The starting design was a nanobody set against a DUF4258 domain-containing protein from Rugosimonospora, with its CDRs and part of its framework covering several strands and an adjoining loop.

Target sequence: MRRHRRMVGNIIQERLARLSELSRSELEQQLGLPAEHLVMGEDQRPYLMTSVLMRRPDGSIWAHVYVATGGWDEVEPVIRSAALIR

Starting nanobody: QVQLQESGGGLVQAGGSLRLSCTASGRTSRRSVVGWFRQAPGKDREFVAAITSGRGIIDNAGSVKGRFTISRDNAKNTVYLQMNSLKPEDTAVYYCAARRFVLNSGPKFINYWGQGTQVTVSS

Structure prediction before any mutation:
């Protein structure tokens, strides 16, 4: 459903936006540590997001956000990633 | 493997309280997200509340907001659902569920479900 995909995409984008607001010091403190964030969708389903921050060889820091787009029952995550270089 | 066992269900009068427990066996990590779902006869299973490994809590808005509280005792590998101000419409089978995220062989969510415990709220 296009409405469902848009809703999940917005939830992910909001998480990425929050991560991009962190300082370099805050990002470095969270490298390699999975963090869980749980959001209720408009469909009354819980969406668990797991984010991991990783440093690449070029020194950049990337966020990888993993989410099951079908909610709790979905076991295959969709991955969305963004550079958080500061 | 993780096995989940619910307990604490039963019959209670409207306005009463009940505490459900979900005890995990075989779990080696505090990284599981644990939640409660319920299913009334003829209805779809619905989310009630969940607690993350970092003790972040989310409860279902609306019908249970302010009445149900989820908590976690990591030393006992147990998650609790405190249900207050119970109403007949809370009558359902309550399921404990756990979800783990693993990355090492590719990203994957692993789900575990308990067998369910009956809660019956009489008017």
């Amino acid at each position: 459903m296009r409405r469902h995909r848009r809703m999940v995409g917005n939830i992910i984008q909001e998480r990425l936006a929050r991560l991009s607001e962190l300082s370099r010091s805050e990002l470095e403190q969270q490298l390699g540590l999975p963090a869980e964030h749980l959001v209720m969708g408009e469909d009354q389903r819980p969406y668990l997001m797991t984010s991991v921050l990783m440093r690449r060889p070029d020194g950049s820091i990337w966020a990888h956000v993993y989410v099951a787009t079908g909610g709790w029952d979905e076991v295959e995550p969709v991955i969305r990633s963004a550079a958080l270089i500061r | 493997q993780v096995q989940l066992q619910e307990s604490g269900g039963g019959l209670v009068q409207a306005g009463g309280s009940l505490r459900l427990s979900c005890t995990a066996s075989g779990r080696t990590s505090r990284r599981s997200v644990v939640g409660w779902f319920r299913q009334a006869p003829g209805k779809d299973r619905e989310f009630v509340a969940a607690i993350t490994s970092g003790r972040g809590i989310i409860d279902n808005a609306g019908s249970v907001k302010g009445r149900f509280t989820i908590s976690r005792d990591n030393a006992k590998n147990t998650v609790y659902l405190q249900m207050n101000s119970l109403k007949p419409e809370d009558t359902a089978v309550y399921y404990c569920a756990a979800r783990r995220f693993v990355l090492n062989s590719g990203p994957k969510f692993i789900n575990y479900w308990g067998q369910g415990t009956q809660v019956t709220v009489s008017s």

With each chain numbered sequentially, the nanobody's Val33, Phe37, Ala97, Arg99 and Trp113 surrounded the target's loop residue Trp72. Its CDR3 residues Phe101, Leu103, Pro107 and Phe109 gathered around Tyr66 on a target strand, while Ser53 hydrogen-bonded to the target's Glu36 and Arg45 formed a salt bridge with the target's Asp73. All structures and outcomes here were computed, not measured, with each mutation's effect inferred from a predicted interface. Every round altered the reference, the best nanobody up to that point.

The first round combined D59T and F101Y. Asp59 in CDR2 had grazed the target's Met40, and Phe101 had packed against its Thr50 and Tyr66. The modelled interface deteriorated sharply. No reliable pose emerged, so the new contacts were unknown and neither mutation could be singled out.

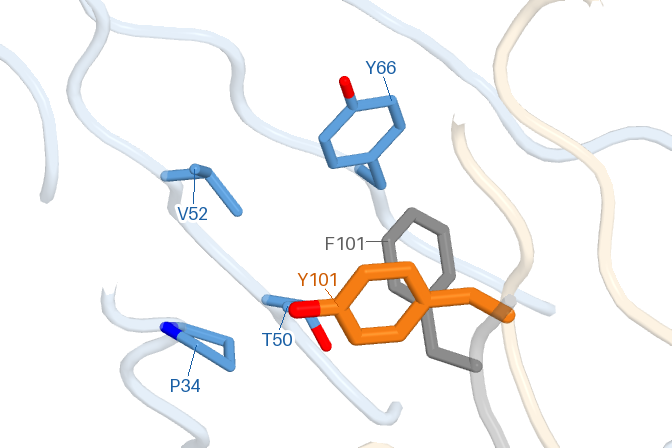
F101Y near target Thr50 and Tyr66, with the old side chain in gray, the new in orange and target residues in blue. Only one of the repeated predictions is pictured each time, with dashes for its possible hydrogen bonds; the discussion ignores those that don't recur across predictions.

Round two tested A50Y, at a CDR2 alanine in faint contact with the target's Leu38 and Trp72. The variant was a far poorer predicted binder and could not be placed with confidence. The space beside those residues was probably too small for an aromatic ring.

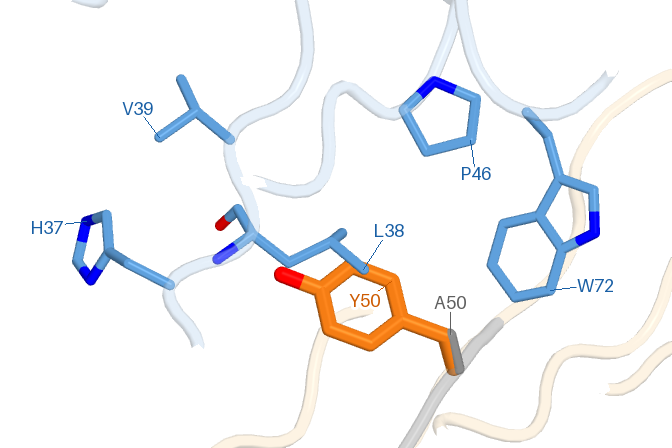
A50Y, laid onto the earlier design's pose, near target Leu38 and Trp72.

In round three, F109M replaced a ring that lay against target Tyr66, Val67, Ala68, Val75 and Pro77, at a position also bonded to Val75 through the backbone. This was predicted to diminish binding. The pose was uncertain, but a flexible methionine may have filled this broad patch less well than a flat ring.

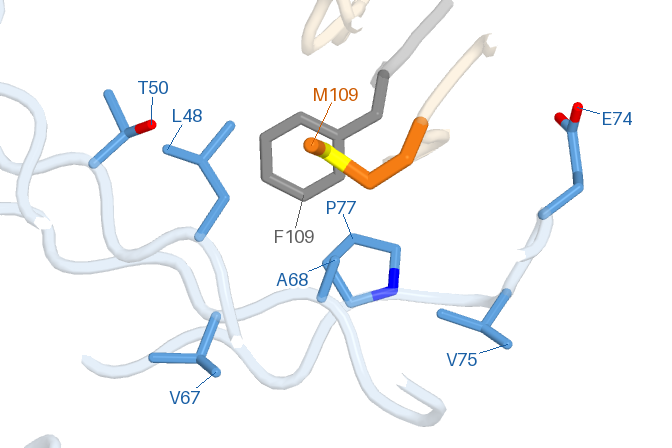
F109M among target Val67, Ala68, Val75 and Pro77.

Round four paired R31F with G56E. Arg31 in CDR1 had brushed the target's Pro34 and Glu36, whereas Gly56 in CDR2 had no consistent partner. The pair was predicted to boost binding and entered the reference. Phe31 made no lasting contact, but Glu56 packed against target His37 and hydrogen-bonded to the backbone of Leu38. The nanobody's Ser32, Val33 and Ala50 also gained contacts, although CDR3 lost some. A new hold on this strand was a plausible cause, but neither mutation was tested alone.

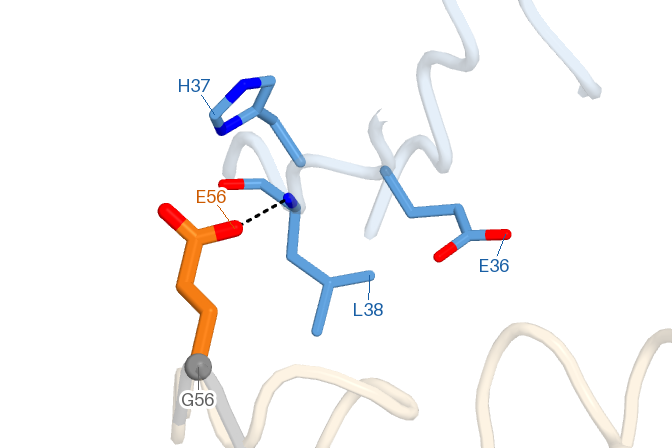
G56E beside target Glu36, His37 and Leu38.

R99L followed in round five. In the reference, Arg99 packed against target Leu48, Ala68 and Trp72 and hydrogen-bonded to the backbone of Thr69 and Asp73. The modelled interface improved, and the mutation was carried forward. Leu99 kept only the packing on Leu48 and Trp72, while the nanobody's Arg45 paired with target Asp73 and its Phe109 gained contact with target Val67 and Val75. This largely nonpolar site apparently suited a hydrophobic side chain better than a charged one, even at the cost of hydrogen bonds.

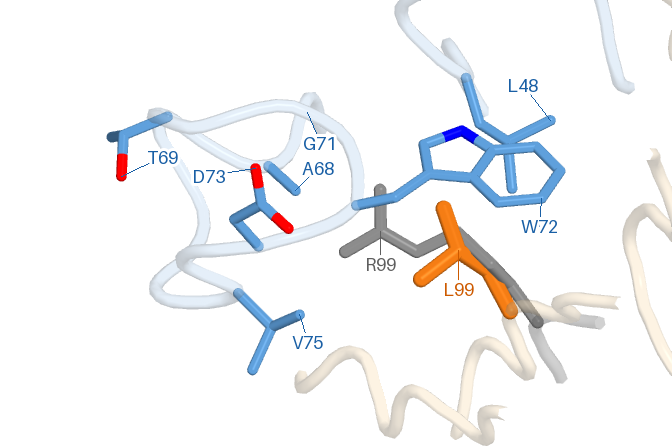
R99L near target Leu48, Ala68 and Trp72.

Round six revisited that leucine, on target Leu48 and Trp72, with L99M. The change was predicted to be tolerated, with no clear gain, so leucine stayed. Methionine retained both partners and also reached Ala68, suggesting that hydrophobic character mattered more here than exact shape.

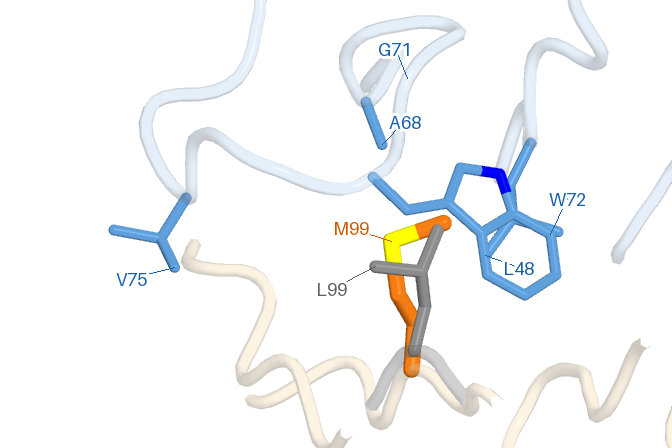
L99M with target Leu48, Ala68 and Trp72.

Round seven joined F101Y to P107D. Both original residues touched target Tyr66, with Phe101 also on Thr50 and Pro107 on Ile79. The combination was predicted to destabilize the complex severely. The replacements still met Tyr66 but lost Thr50 and Ile79. Polar groups may have been ill suited to this patch, although tyrosine at 101, present in both this round and the first, was never assessed by itself.

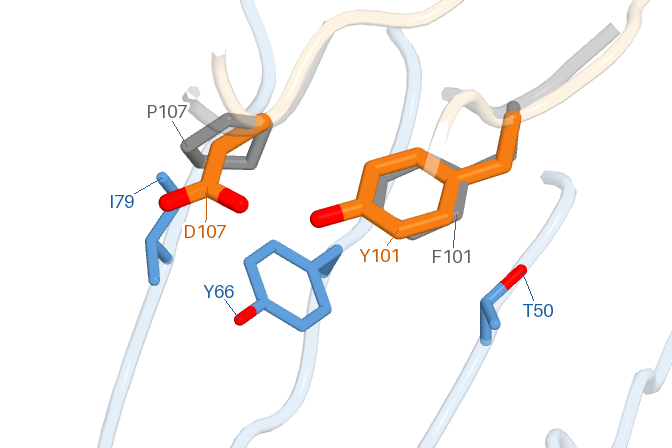
F101Y and P107D near target Thr50, Tyr66 and Ile79.

In round eight, S32N altered a CDR1 serine resting against the target's Glu36. Predicted binding was essentially unchanged, and the reference stood. Asparagine made the same contact, so either small polar residue seemed adequate.

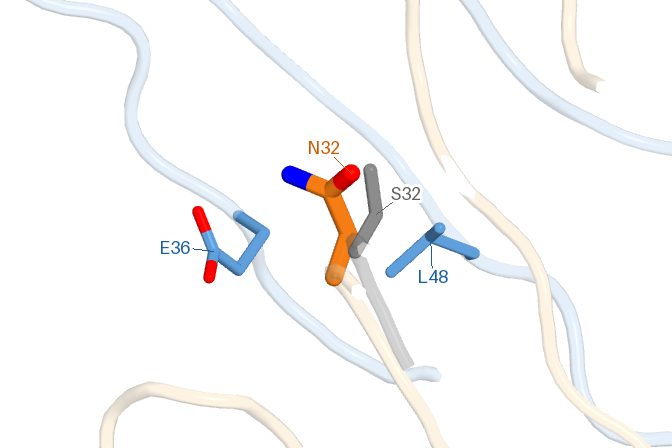
S32N beside target Glu36 and Leu48.

Round nine tried S32N, next to target Glu36, together with N111Y. Asn111 in CDR3 had hydrogen-bonded to the backbone of target Trp72 and packed against Val75. The result was a poorer predicted binder. Asn32 bonded to Glu36, while Tyr111 lay across Trp72, Asp73 and Glu74 without the former hydrogen bond, and the Arg45 salt bridge disappeared. Since S32N alone had been neutral, the tyrosine was the likelier cause.

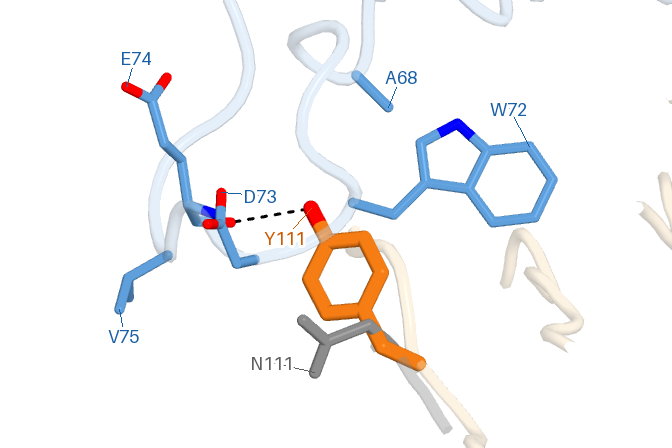
N111Y against target Trp72, Asp73 and Glu74.

Round ten brought together A50G and the reversion L99R. Both Ala50 and Leu99 packed against target Trp72, and the leucine also against Leu48. The modelled interface deteriorated. Gly50 lost Trp72 and only skimmed Leu38; Arg99 recovered its bonds to the target backbone, but the Arg45 salt bridge was lost. The arginine's return could explain the decline, given round five, leaving the glycine's share unresolved.

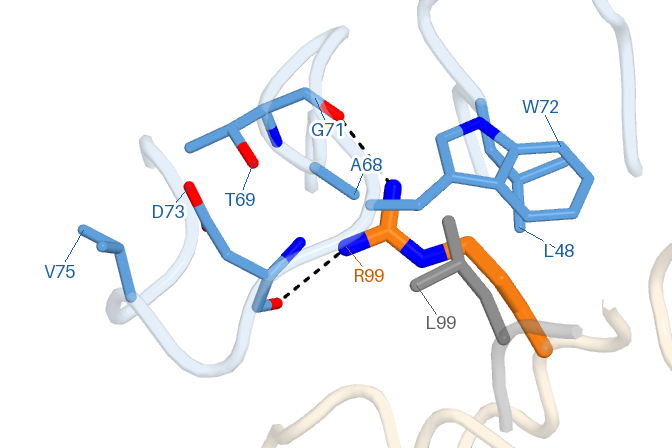
L99R near target Leu48, Thr69, Trp72 and Asp73.

G35A, in round eleven, added a methyl group to a CDR1 glycine that scarcely met the target's Trp72. It was predicted to be damaging. Ala35 packed on the tryptophan, but the nanobody's Ala50 ceased to, suggesting that even a small addition disturbed the seating of the ring.

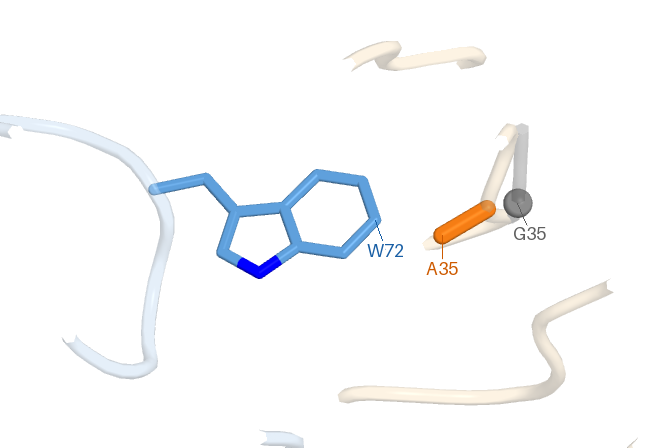
G35A next to target Trp72.

Round twelve introduced V34M and F109W. Val34 had only marginal contact with target Trp72, while Phe109 covered target Leu48, Tyr66, Val67, Ala68, Val75 and Pro77. Together they were predicted to diminish binding. Met34 remained marginal, and Trp109 gained Thr50 but lost Val75. The larger ring may have fitted less well, though these contacts did not clearly explain the outcome.

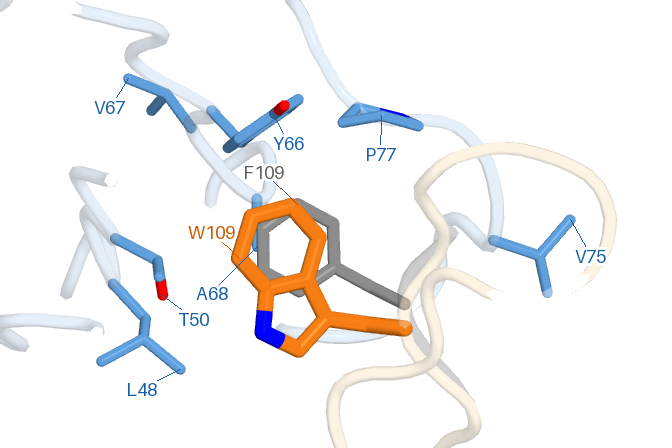
F109W among target Leu48, Thr50, Tyr66 and Val75.

In round thirteen, G35S accompanied P107G. Gly35 lay at the fringe of target Trp72, and Pro107 sat on target Tyr66 and Ile79. These mutations were predicted to destabilize the complex. Ser35 packed against and hydrogen-bonded to Trp72, yet the nanobody's Ala50 again lost that contact, and Gly107 only grazed Tyr66 and Pro77. Crowding at 35, loss of the proline's packing and rigidity, or both could have been responsible.

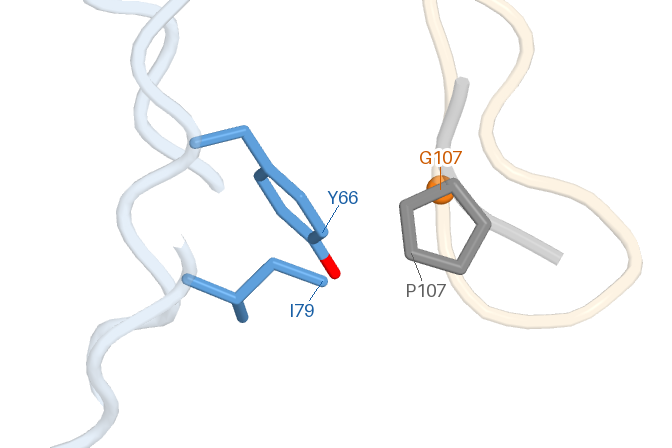
P107G near target Tyr66 and Ile79.

Round fourteen combined I58L with N111S. Ile58 in CDR2 lay along target Leu38, Val39 and Met40, while Asn111 held the Trp72 backbone and touched Val75. The pair was predicted to be advantageous and became part of the reference. Leu58 extended its packing to target Pro46, and Ser111 kept the Trp72 bond while adding one from its own backbone to Glu74. Either gain might have outweighed the accompanying loss of the Arg45 salt bridge and of Phe109's contact with Val75.

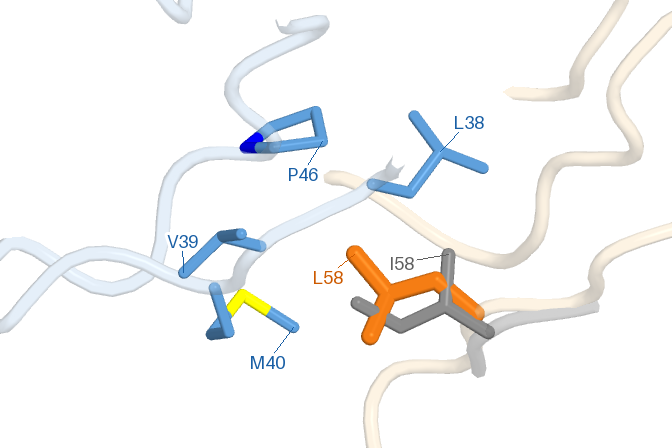
I58L along target Leu38, Val39, Met40 and Pro46.

Round fifteen tested V33I and F109L. Val33 touched target Leu38, Leu48 and Trp72, and Phe109 spanned target Leu48, Tyr66 to Ala68, and Pro77. A large fall in binding was predicted. Ile33 preserved the valine's contacts, but Leu109 retained only Ala68. The lost ring was the more likely cause, in keeping with round three, although V33I could not be excluded.

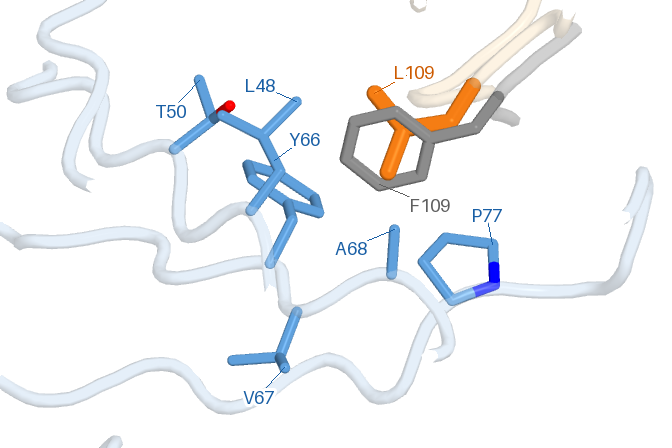
F109L near target Leu48, Tyr66, Ala68 and Pro77.

In round sixteen, S111Y replaced the serine hydrogen-bonded to target Trp72 and Glu74. The modelled interface deteriorated. Tyr111 packed on Trp72, Asp73 and Glu74 and bonded to the Glu74 backbone, but lost the bond to Trp72. As in round nine, extra bulk seemed a poor substitute for that interaction.

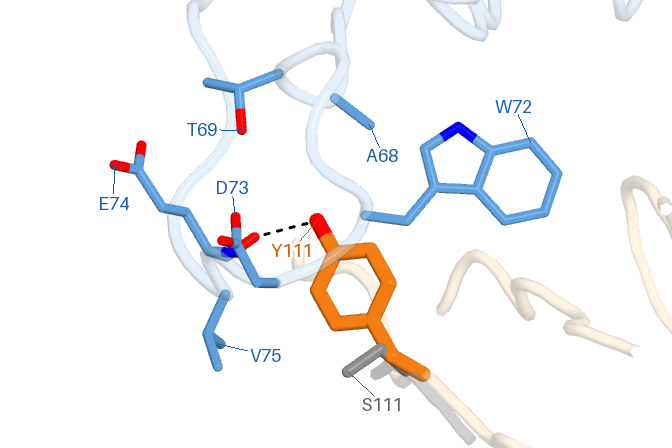
S111Y against target Trp72, Asp73 and Glu74.

The best design overall was therefore that of round fourteen, carrying R31F, G56E, I58L, R99L and N111S. It was a far better predicted binder than the starting nanobody, with a confidently modelled interface.

Final nanobody: QVQLQESGGGLVQAGGSLRLSCTASGRTSRFSVVGWFRQAPGKDREFVAAITSGREILDNAGSVKGRFTISRDNAKNTVYLQMNSLKPEDTAVYYCAALRFVLNSGPKFISYWGQGTQVTVSS

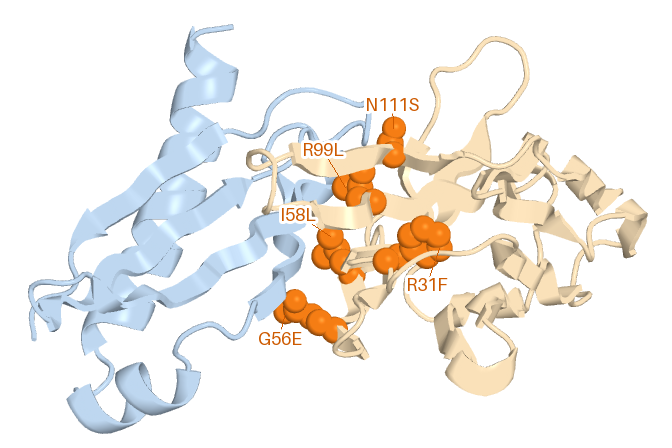
The final complex, with the target in pale blue, the nanobody in pale orange and side chains that differ from the start as orange spheres.

The predictions favored a close nonpolar enclosure for the target's Trp72, built from the nanobody's Val33, Phe37, Ala50, Ala97 and leucine or methionine at 99, with glycine at 35 leaving room. Around the target's Tyr66 they favored phenylalanine at 109 and, less certainly, the original Phe101 and Pro107. The target strand from Glu36 to Met40 was best served by small polar residues at 32 and 53, alongside Glu56 and Leu58, although the last two were supported only by paired mutations. Position 111 suited a small polar side chain able to bond to the Trp72 backbone. The predictions argued against added bulk at 35, 50 or 111, arginine at 99, and replacing the ring at 109, and they suggested caution with polar substitutions beside the target's Tyr66.